# Side-chain replacements in a minibinder against a DUF2267 protein

The target was a DUF2267 domain-containing protein from a Candidatus Woesearchaeota archaeon.

Target sequence: MEITIKAIIEIAGFPEEHVKNTMNMVIENLGKEKGISILKKNIAPVEKVTQMWSNFAELELRISNFKELNDFCFNYMPSSIEIMDPIKLNINSNEVDDLLNDLLARLHNFTMFLKNLQAENIVLKREKEASGGEKKK

Starting binder: MSPKPYVTVGEKDGKFYLAFLRAHAEIAELLMEKYGIKLTNSKLSEEEKEKFRKFAEEFMEILQ

Predicted structure:
Amino acid sequence: MEITIKAIIEIAGFPEEHVKNTMNMVIENLGKEKGISILKKNIAPVEKVTQMWSNFAELELRISNFKELNDFCFNYMPSSIEIMDPIKLNINSNEVDDLLNDLLARLHNFTMFLKNLQAENIVLKREKEASGGEKKK
Amino acid sequence: MSPKPYVTVGEKDGKFYLAFLRAHAEIAELLMEKYGIKLTNSKLSEEEKEKFRKFAEEFMEILQ
């Protein structure tokens, strides 16, 4: 079941030339992905945003199946997607299980990083209290 | 399809460069604030280079 989508990928960074090069690298890597074909691309000019540079690419992609669509979304983290074809998707329940289990695995990893940051905060508070805590760093 | 965090953080000729996906922007901004990162086209002092190294290490650790 081939799926055609419109996706927006955004890059930010510094300096301007590096942002341009990184966008080109991302799109080049995308074109090498198994199960993905780039049908159309429109790369916006790089614009300054506060102290960084940013641009986006509007992409029309042909994706082999629902699994590859899910993998694309998790790996490239597009700002948005729109499924253009097919209008109705028939998805087996095991494919939905795979999507949900991948999402759950990523959420559990995020929770693990949150707990690690909380532990680091506790250690930093103890170090401040031991060293007289009121001094500015 | 394997995970590919499109994050580049580096130093060339004493200058810093950085790029990341929009989805990682809030993490990047928080880490830049944490380490006092200032984006500049000027060459970095040794203190500024050390701040960028710490930023880069933690940013990549979070995104792995």
């Amino acid at each position: 079941m081939e799926i055609t989508i419109k996706a927006i990928i955004e890059i930010a960074g510094f300096p301007e030339e590096h942002v341009k090069n990184t966008m080109n690298m991302v799109i080049e890597n995308l074109g090498k992905e198994k199960g993905i074909s780039i049908l159309k691309k429109n790369i916006a000019p790089v614009e300054k945003v506060t102290q960084m540079w940013s641009n986006f690419a509007e992409l029309e992609l042909r994706i082999s199946n629902f699994k590859e669509l899910n993998d694309f979304c998790f790996n490239y983290m597009p700002s948005s997607i729109e499924i253009m074809d097919p209008i109705k998707l028939n998805i087996n329940s095991n494919e939905v299980d795979d999507l949900l289990n991948d999402l759950l695995a990523r959420l559990h990893n995020f929770t693990m990083f949150l707990k690690n940051l909380q532990a680091e905060n506790i250690v930093l508070k103890r170090e401040k209290e031991a060293s007289g805590g009121e001094k500015k760093k | 399809m394997s995970p590919k965090p499109y994050v580049t953080v580096g130093e060339k000729d004493g200058k810093f460069y950085l790029a990341f996906l929009r989805a990682h922007a809030e993490i990047a901004e928080l880490l830049m604030e944490k380490y006092g990162i200032k984006l500049t086209n000027s060459k970095l002092s040794e203190e500024e280079k050390e701040k960028f190294r710490k930023f880069a290490e933690e940013f990549m650790e979070i995104l792995q």

None of these binders was made or assayed, and every structure and effect on binding is a computed prediction.

## The binder's loops and strands

We began with K4R/A23V, in two of the binder's loops. Lys4 had no steady partner, and Ala23 lay against target Met77. Predicted affinity hardly moved, so the starting design remained the parent. Arg4 only grazed target Asn75, and Val23 kept the Met77 contact without finding another.

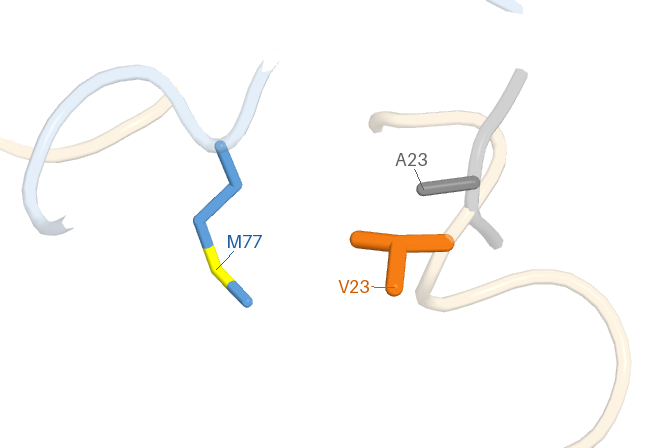
A23V beside target Met77, with the old side chain in gray, the new one in orange and target residues in blue. Dashes in these pictures mark polar contacts in a single prediction; some don't hold up in repeat predictions, and the text doesn't count them.

Next came L18F/N41E/E61Q. Leu18, in the binder's second strand, made a backbone hydrogen bond with target Phe14. Loop residue Asn41 brushed target Phe14 and Pro15, while Glu61, in the second helix, had no lasting contact. By the model, this mutant was about as likely to bind as the parent, which stayed. Phe18 kept the bond and packed on target Phe14 and Met52, Glu41 settled against Phe14 and Pro15, and Gln61 remained free. Binder Leu39 lost Met52, however, so gains and losses may have cancelled.

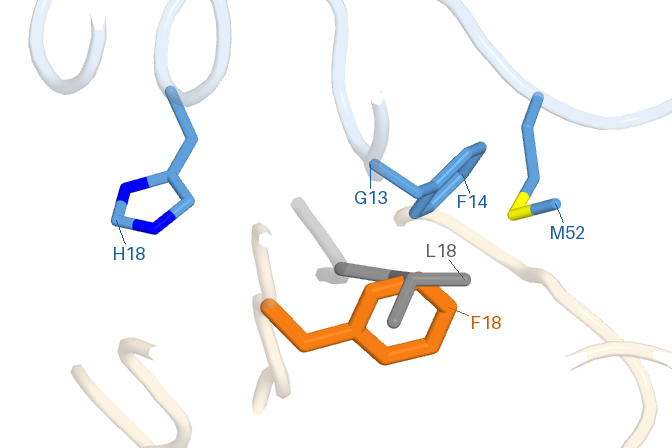
L18F with target Gly13, Phe14, His18 and Met52.

In T8S/A25M, the first-strand residue Thr8 had been hydrogen-bonded to target His18, and Ala25, in the first helix, had no steady target contact. The pair was predicted to boost binding and became the parent. Ser8 preserved the bond, while Met25 reached target Val49 and Met52. A long, flexible nonpolar side chain plausibly covered surface that alanine could not, though neither replacement was tested alone.

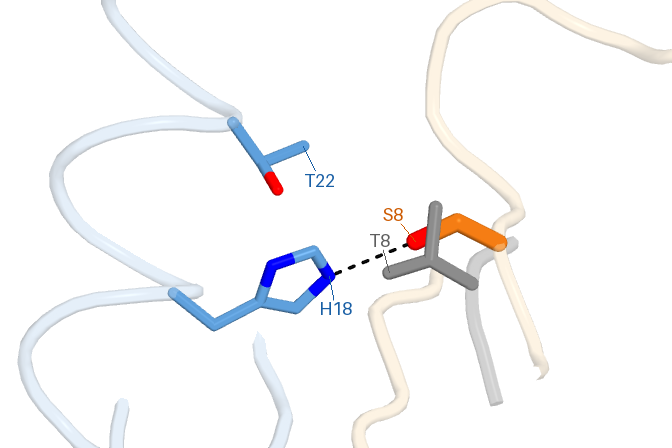
T8S with target His18 and Thr22.

K4V replaced binder Lys4, which in this parent sat near the like charge of target Arg106. Predicted affinity was essentially unchanged, and the replacement was dropped. Val4 made only glancing contact with target Asn75. Any repulsion was probably weak, as it often is between flexible charges exposed to water.

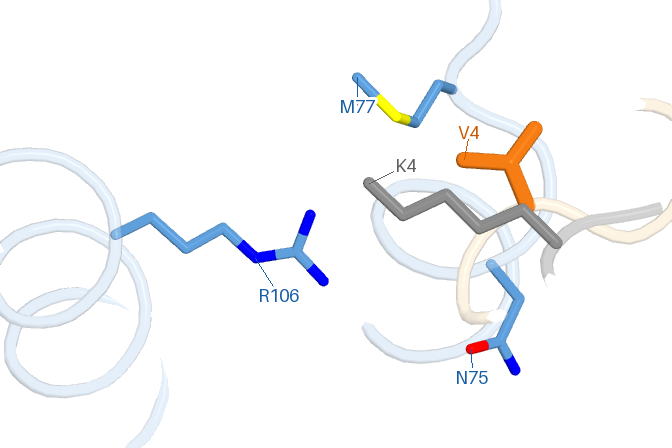
K4V with target Asn75, Met77 and Arg106.

## The patches around target Phe14 and Tyr76

F16L changed a second-strand phenylalanine that only skimmed target Phe14 and Pro15. Predicted affinity was higher, and this mutant took over as the parent. Leu16 packed against target Phe14, and binder Asn41 now did too. The branched side chain may have fitted beside the target's ring more easily than another rigid ring had.

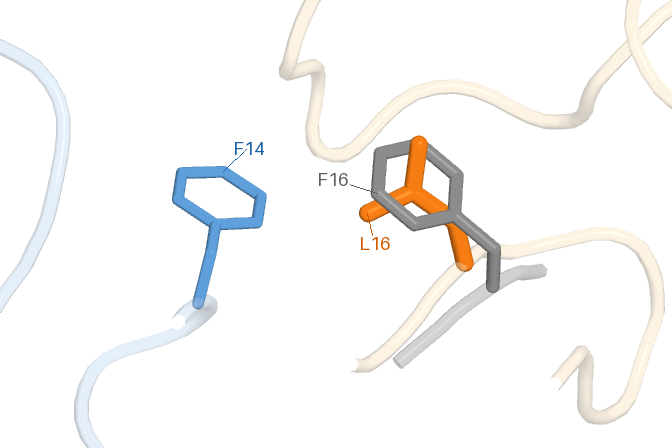
F16L beside target Phe14.

Then came P5Y/L18S. Pro5, in the binder's opening loop, rested on target Asn29 and Tyr76, and Leu18 made its backbone bond with target Phe14. The mutant was far less likely to bind, by the model, and was discarded. Tyr5 lay against target Asn75 and Tyr76, and Ser18 retained the bond and touched Phe14. Elsewhere, binder Leu39 lost target Met52 and binder Asn41 lost Phe14. A small polar residue at 18 may have loosened this nonpolar cluster, but the change at 5 could also have contributed.

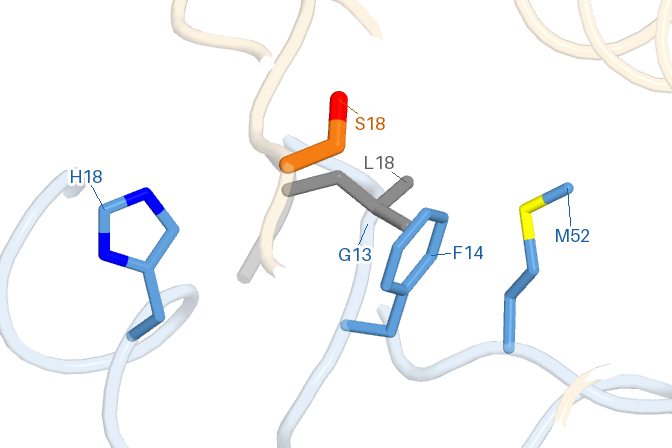
L18S with target Gly13, Phe14, His18 and Met52.

Y6V/L39V/Q64K altered three binder loop positions. Tyr6 had packed on target Tyr76, Leu39 had covered target Phe14, Gln51 and Met52, and Gln64 had no stable partner. Together they were predicted to diminish binding, and the parent was kept. Val6 still touched Tyr76, and Lys64 grazed target Asn109. Val39 fell short of Met52, while binder Asn41 lost Phe14. The shorter side chains probably covered less nonpolar surface, although no single replacement could be blamed.

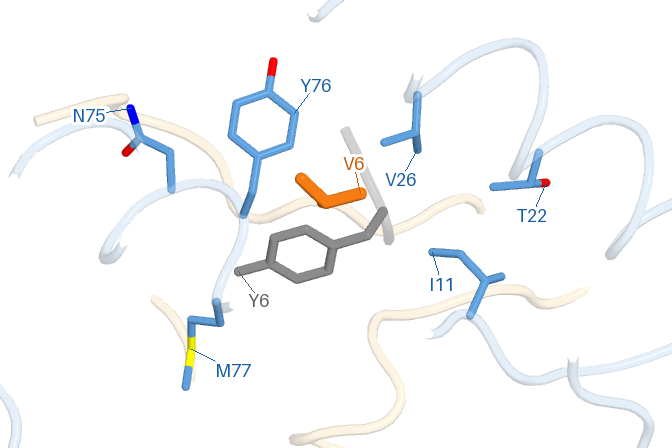
Y6V with target Ile11, Thr22, Val26, Asn75, Tyr76 and Met77.

L21Y/R22M sat at the end of the binder's second strand. Leu21 touched target Met77, and Arg22 packed on target Glu10 and Ala12, with a backbone hydrogen bond to Glu10. The model saw little change in affinity, so neither replacement was carried forward. Tyr21 spread across target Ile9, Ile11, Tyr76 and Met77, and Met22 kept the arginine's contacts. The backbone bond evidently needed no positive side chain, but the contacts did not explain why wider packing brought no gain.

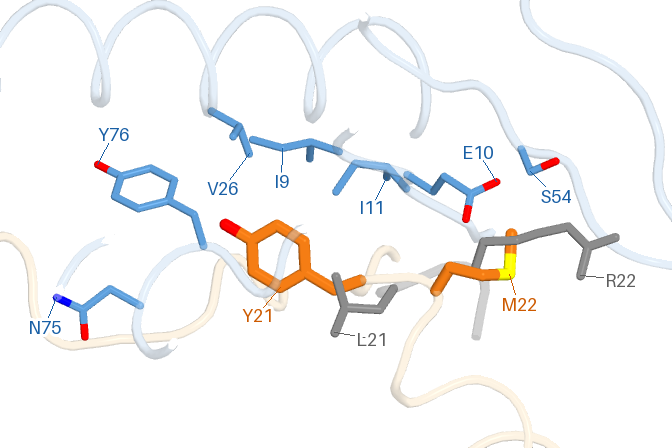
L21Y/R22M with target Ile9, Glu10, Ile11, Tyr76 and nearby residues.

L39K changed only the binder leucine lying across target Phe14, Gln51 and Met52. Predicted affinity was lower, and the parent stood. Lys39 held no steady contact, and binder Asn41 again slipped off Phe14. The charged side chain likely preferred water to this largely nonpolar patch. Together with the earlier valine mutant, that suggested a need for both reach and hydrophobicity at 39.

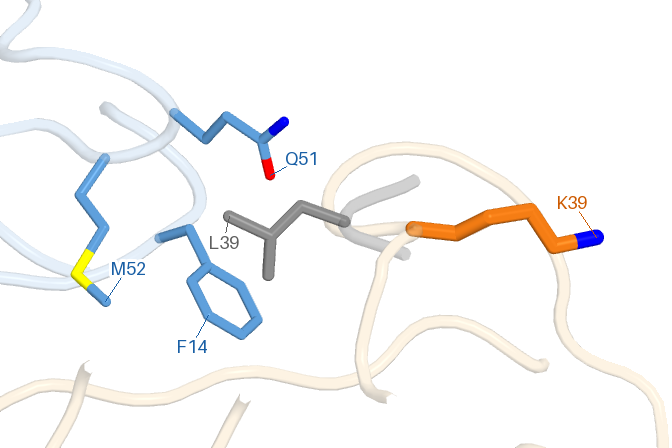
L39K with target Phe14, Gln51 and Met52.

## The binder's strand faces and periphery

Y17Q/F20Y returned to the second strand. Binder Tyr17 leaned on target His18, while Phe20 packed on target Ala12 and Met52 and shared a backbone hydrogen bond with Ala12. This mutant was no more or less likely to bind, by the model, and was set aside. Gln17 touched target His18 and Pro15, and Tyr20 preserved the phenylalanine's contacts, although binder Met25 and Met32 lost Met52. Apparently 17 did not need a ring, and 20 could tolerate a hydroxyl on one.

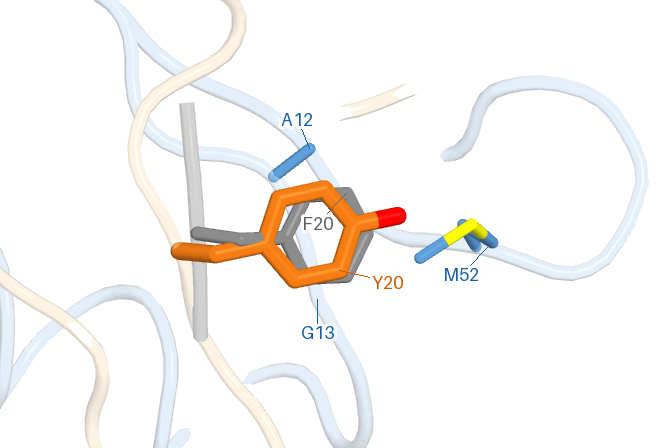
F20Y with target Ala12, Gly13 and Met52.

E47W replaced a glutamate in the binder's second helix that had no lasting target contact. Predicted binding stayed level, and the parent was retained. Trp47 found no steady partner either, presumably because it lay outside the interface.

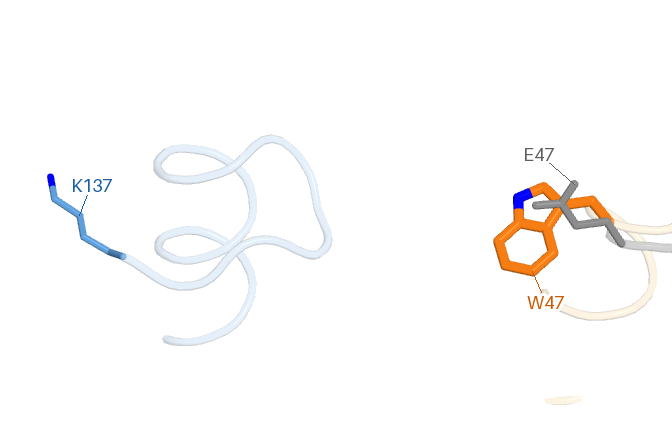
E47W with target Lys137.

P5L revisited the binder proline resting on target Asn29 and Tyr76. It was predicted to leave binding much as it was, and it was not kept. Leu5 had no steady contact, while binder Tyr17 picked up target Pro15 and binder Leu21 picked up Tyr76. Proline thus seemed dispensable. That pointed toward Ser18 in the earlier P5Y/L18S loss, without clearing the bulkier Tyr5.

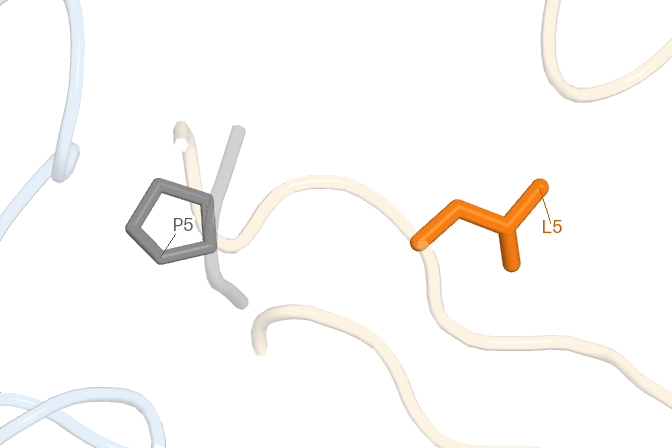
P5L with the old binder laid onto the new pose and no target residue close enough to draw.

In S8D/E61K/Q64S, binder Ser8 had been hydrogen-bonded to target His18, Glu61 had brushed target Phe113, and Gln64 had been free. Predicted affinity was similar to that of the parent, which stayed in place. Asp8 packed on His18 and bonded to it through a backbone group, while Lys61 and Ser64 had no steady partners. Threonine, serine and aspartate had now all maintained a link to His18, suggesting latitude among small polar residues.

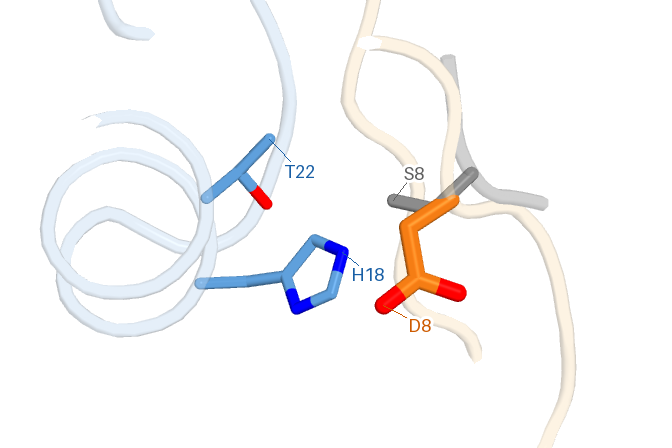
S8D with target His18 and Thr22.

## Target Ala12 and Met52, and the binder's tail

F20R/L63I paired a strand position with one near the binder's tail. Phe20 covered target Ala12 and Met52, whereas Leu63 had no stable contact. The mutant was predicted to diminish binding sharply and was dropped. Arg20 kept the backbone bond to Ala12 but lost the packing on both residues, and binder Leu21 came off target Met77. Ile63 merely grazed target Phe110. A charge on this nonpolar surface was the likelier cause, though it was not tested separately.

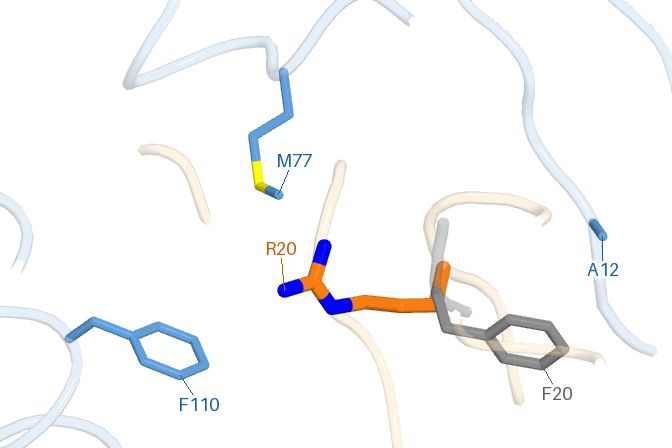
F20R with target Ala12, Met77 and Phe110, the old binder laid onto the new pose.

Q64R replaced the binder's terminal glutamine, which had no steady partner. Predicted affinity held about even, and the parent was unchanged. Arg64 just brushed target Phe113, probably too lightly to matter.

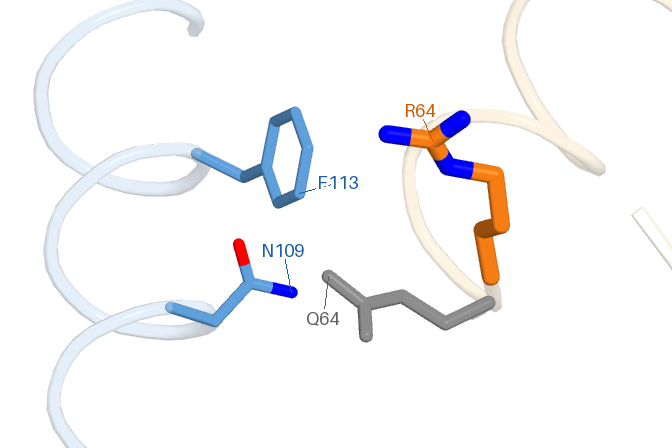
Q64R with target Asn109 and Phe113.

F20M/E29Y/Q64E combined strand, helix and tail. Binder Phe20 packed on target Ala12 and Met52. Glu29, in the first helix, hydrogen-bonded to target Thr50 and touched Met52, and Gln64 was free. By the model this mutant was more likely to bind, and it became the parent. Met20 kept the Met52 contact and the backbone bond to Ala12, whose packing passed to binder Met25. Tyr29 retained the Thr50 bond, added one to the backbone of target Gln51, and packed along Thr50, Gln51 and Met52. Binder Leu18 also gained Met52, and binder Arg22 bonded to target Ser54, while Glu64 remained free. Tyrosine's combination of ring and hydroxyl plausibly suited this partly polar loop, but the credit could not be divided among the replacements.

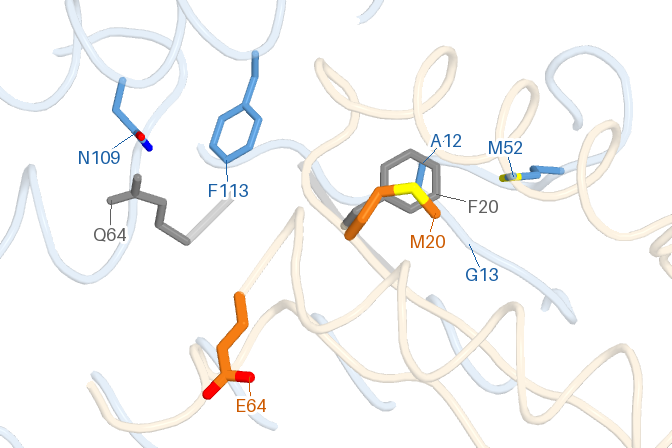
F20M/Q64E with target Ala12, Gly13, Met52, Asn109 and Phe113.

## The whole interface

That mutant was the best design overall, carrying T8S/F16L/F20M/A25M/E29Y/Q64E. Its predicted affinity was far higher than that of the starting design, and its interface was modelled with confidence.

Final binder: MSPKPYVSVGEKDGKLYLAMLRAHMEIAYLLMEKYGIKLTNSKLSEEEKEKFRKFAEEFMEILE

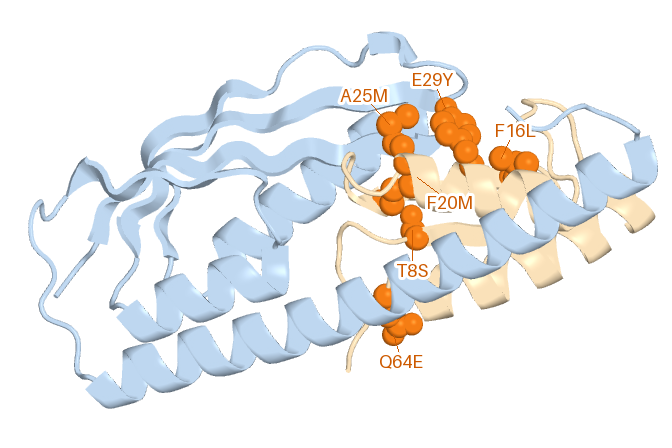
The final complex, with the target in pale blue, the binder in pale orange and side chains that differ from the start as orange spheres.

The predictions favored a binder strand paired with the target's, with backbone bonds from binder 18, 20 and 22 to target Phe14, Ala12 and Glu10. Around target Phe14 and Met52, they favored nonpolar cover: leucine at binder 16 and 39, leucine or phenylalanine at 18, methionine or an aromatic ring at 20, and methionine at 25. Tyrosine at 29 suited target Thr50 and Gln51, and a small polar residue at 8 suited His18. Binder Tyr6 and Leu21 covered the region of target Tyr76 and Met77. Of the replacements kept, only F16L was shown to help on its own.

The predictions argued against lysine at binder 39 and, less directly, against arginine at 20, serine at 18 or shorter side chains at 6 and 39. Changes at 4, 47, 61 and 64 showed no benefit of their own. What this target appeared to want was an intact strand pairing, flanked by close-fitting, uncharged side chains over its Ala12, Phe14 and Met52.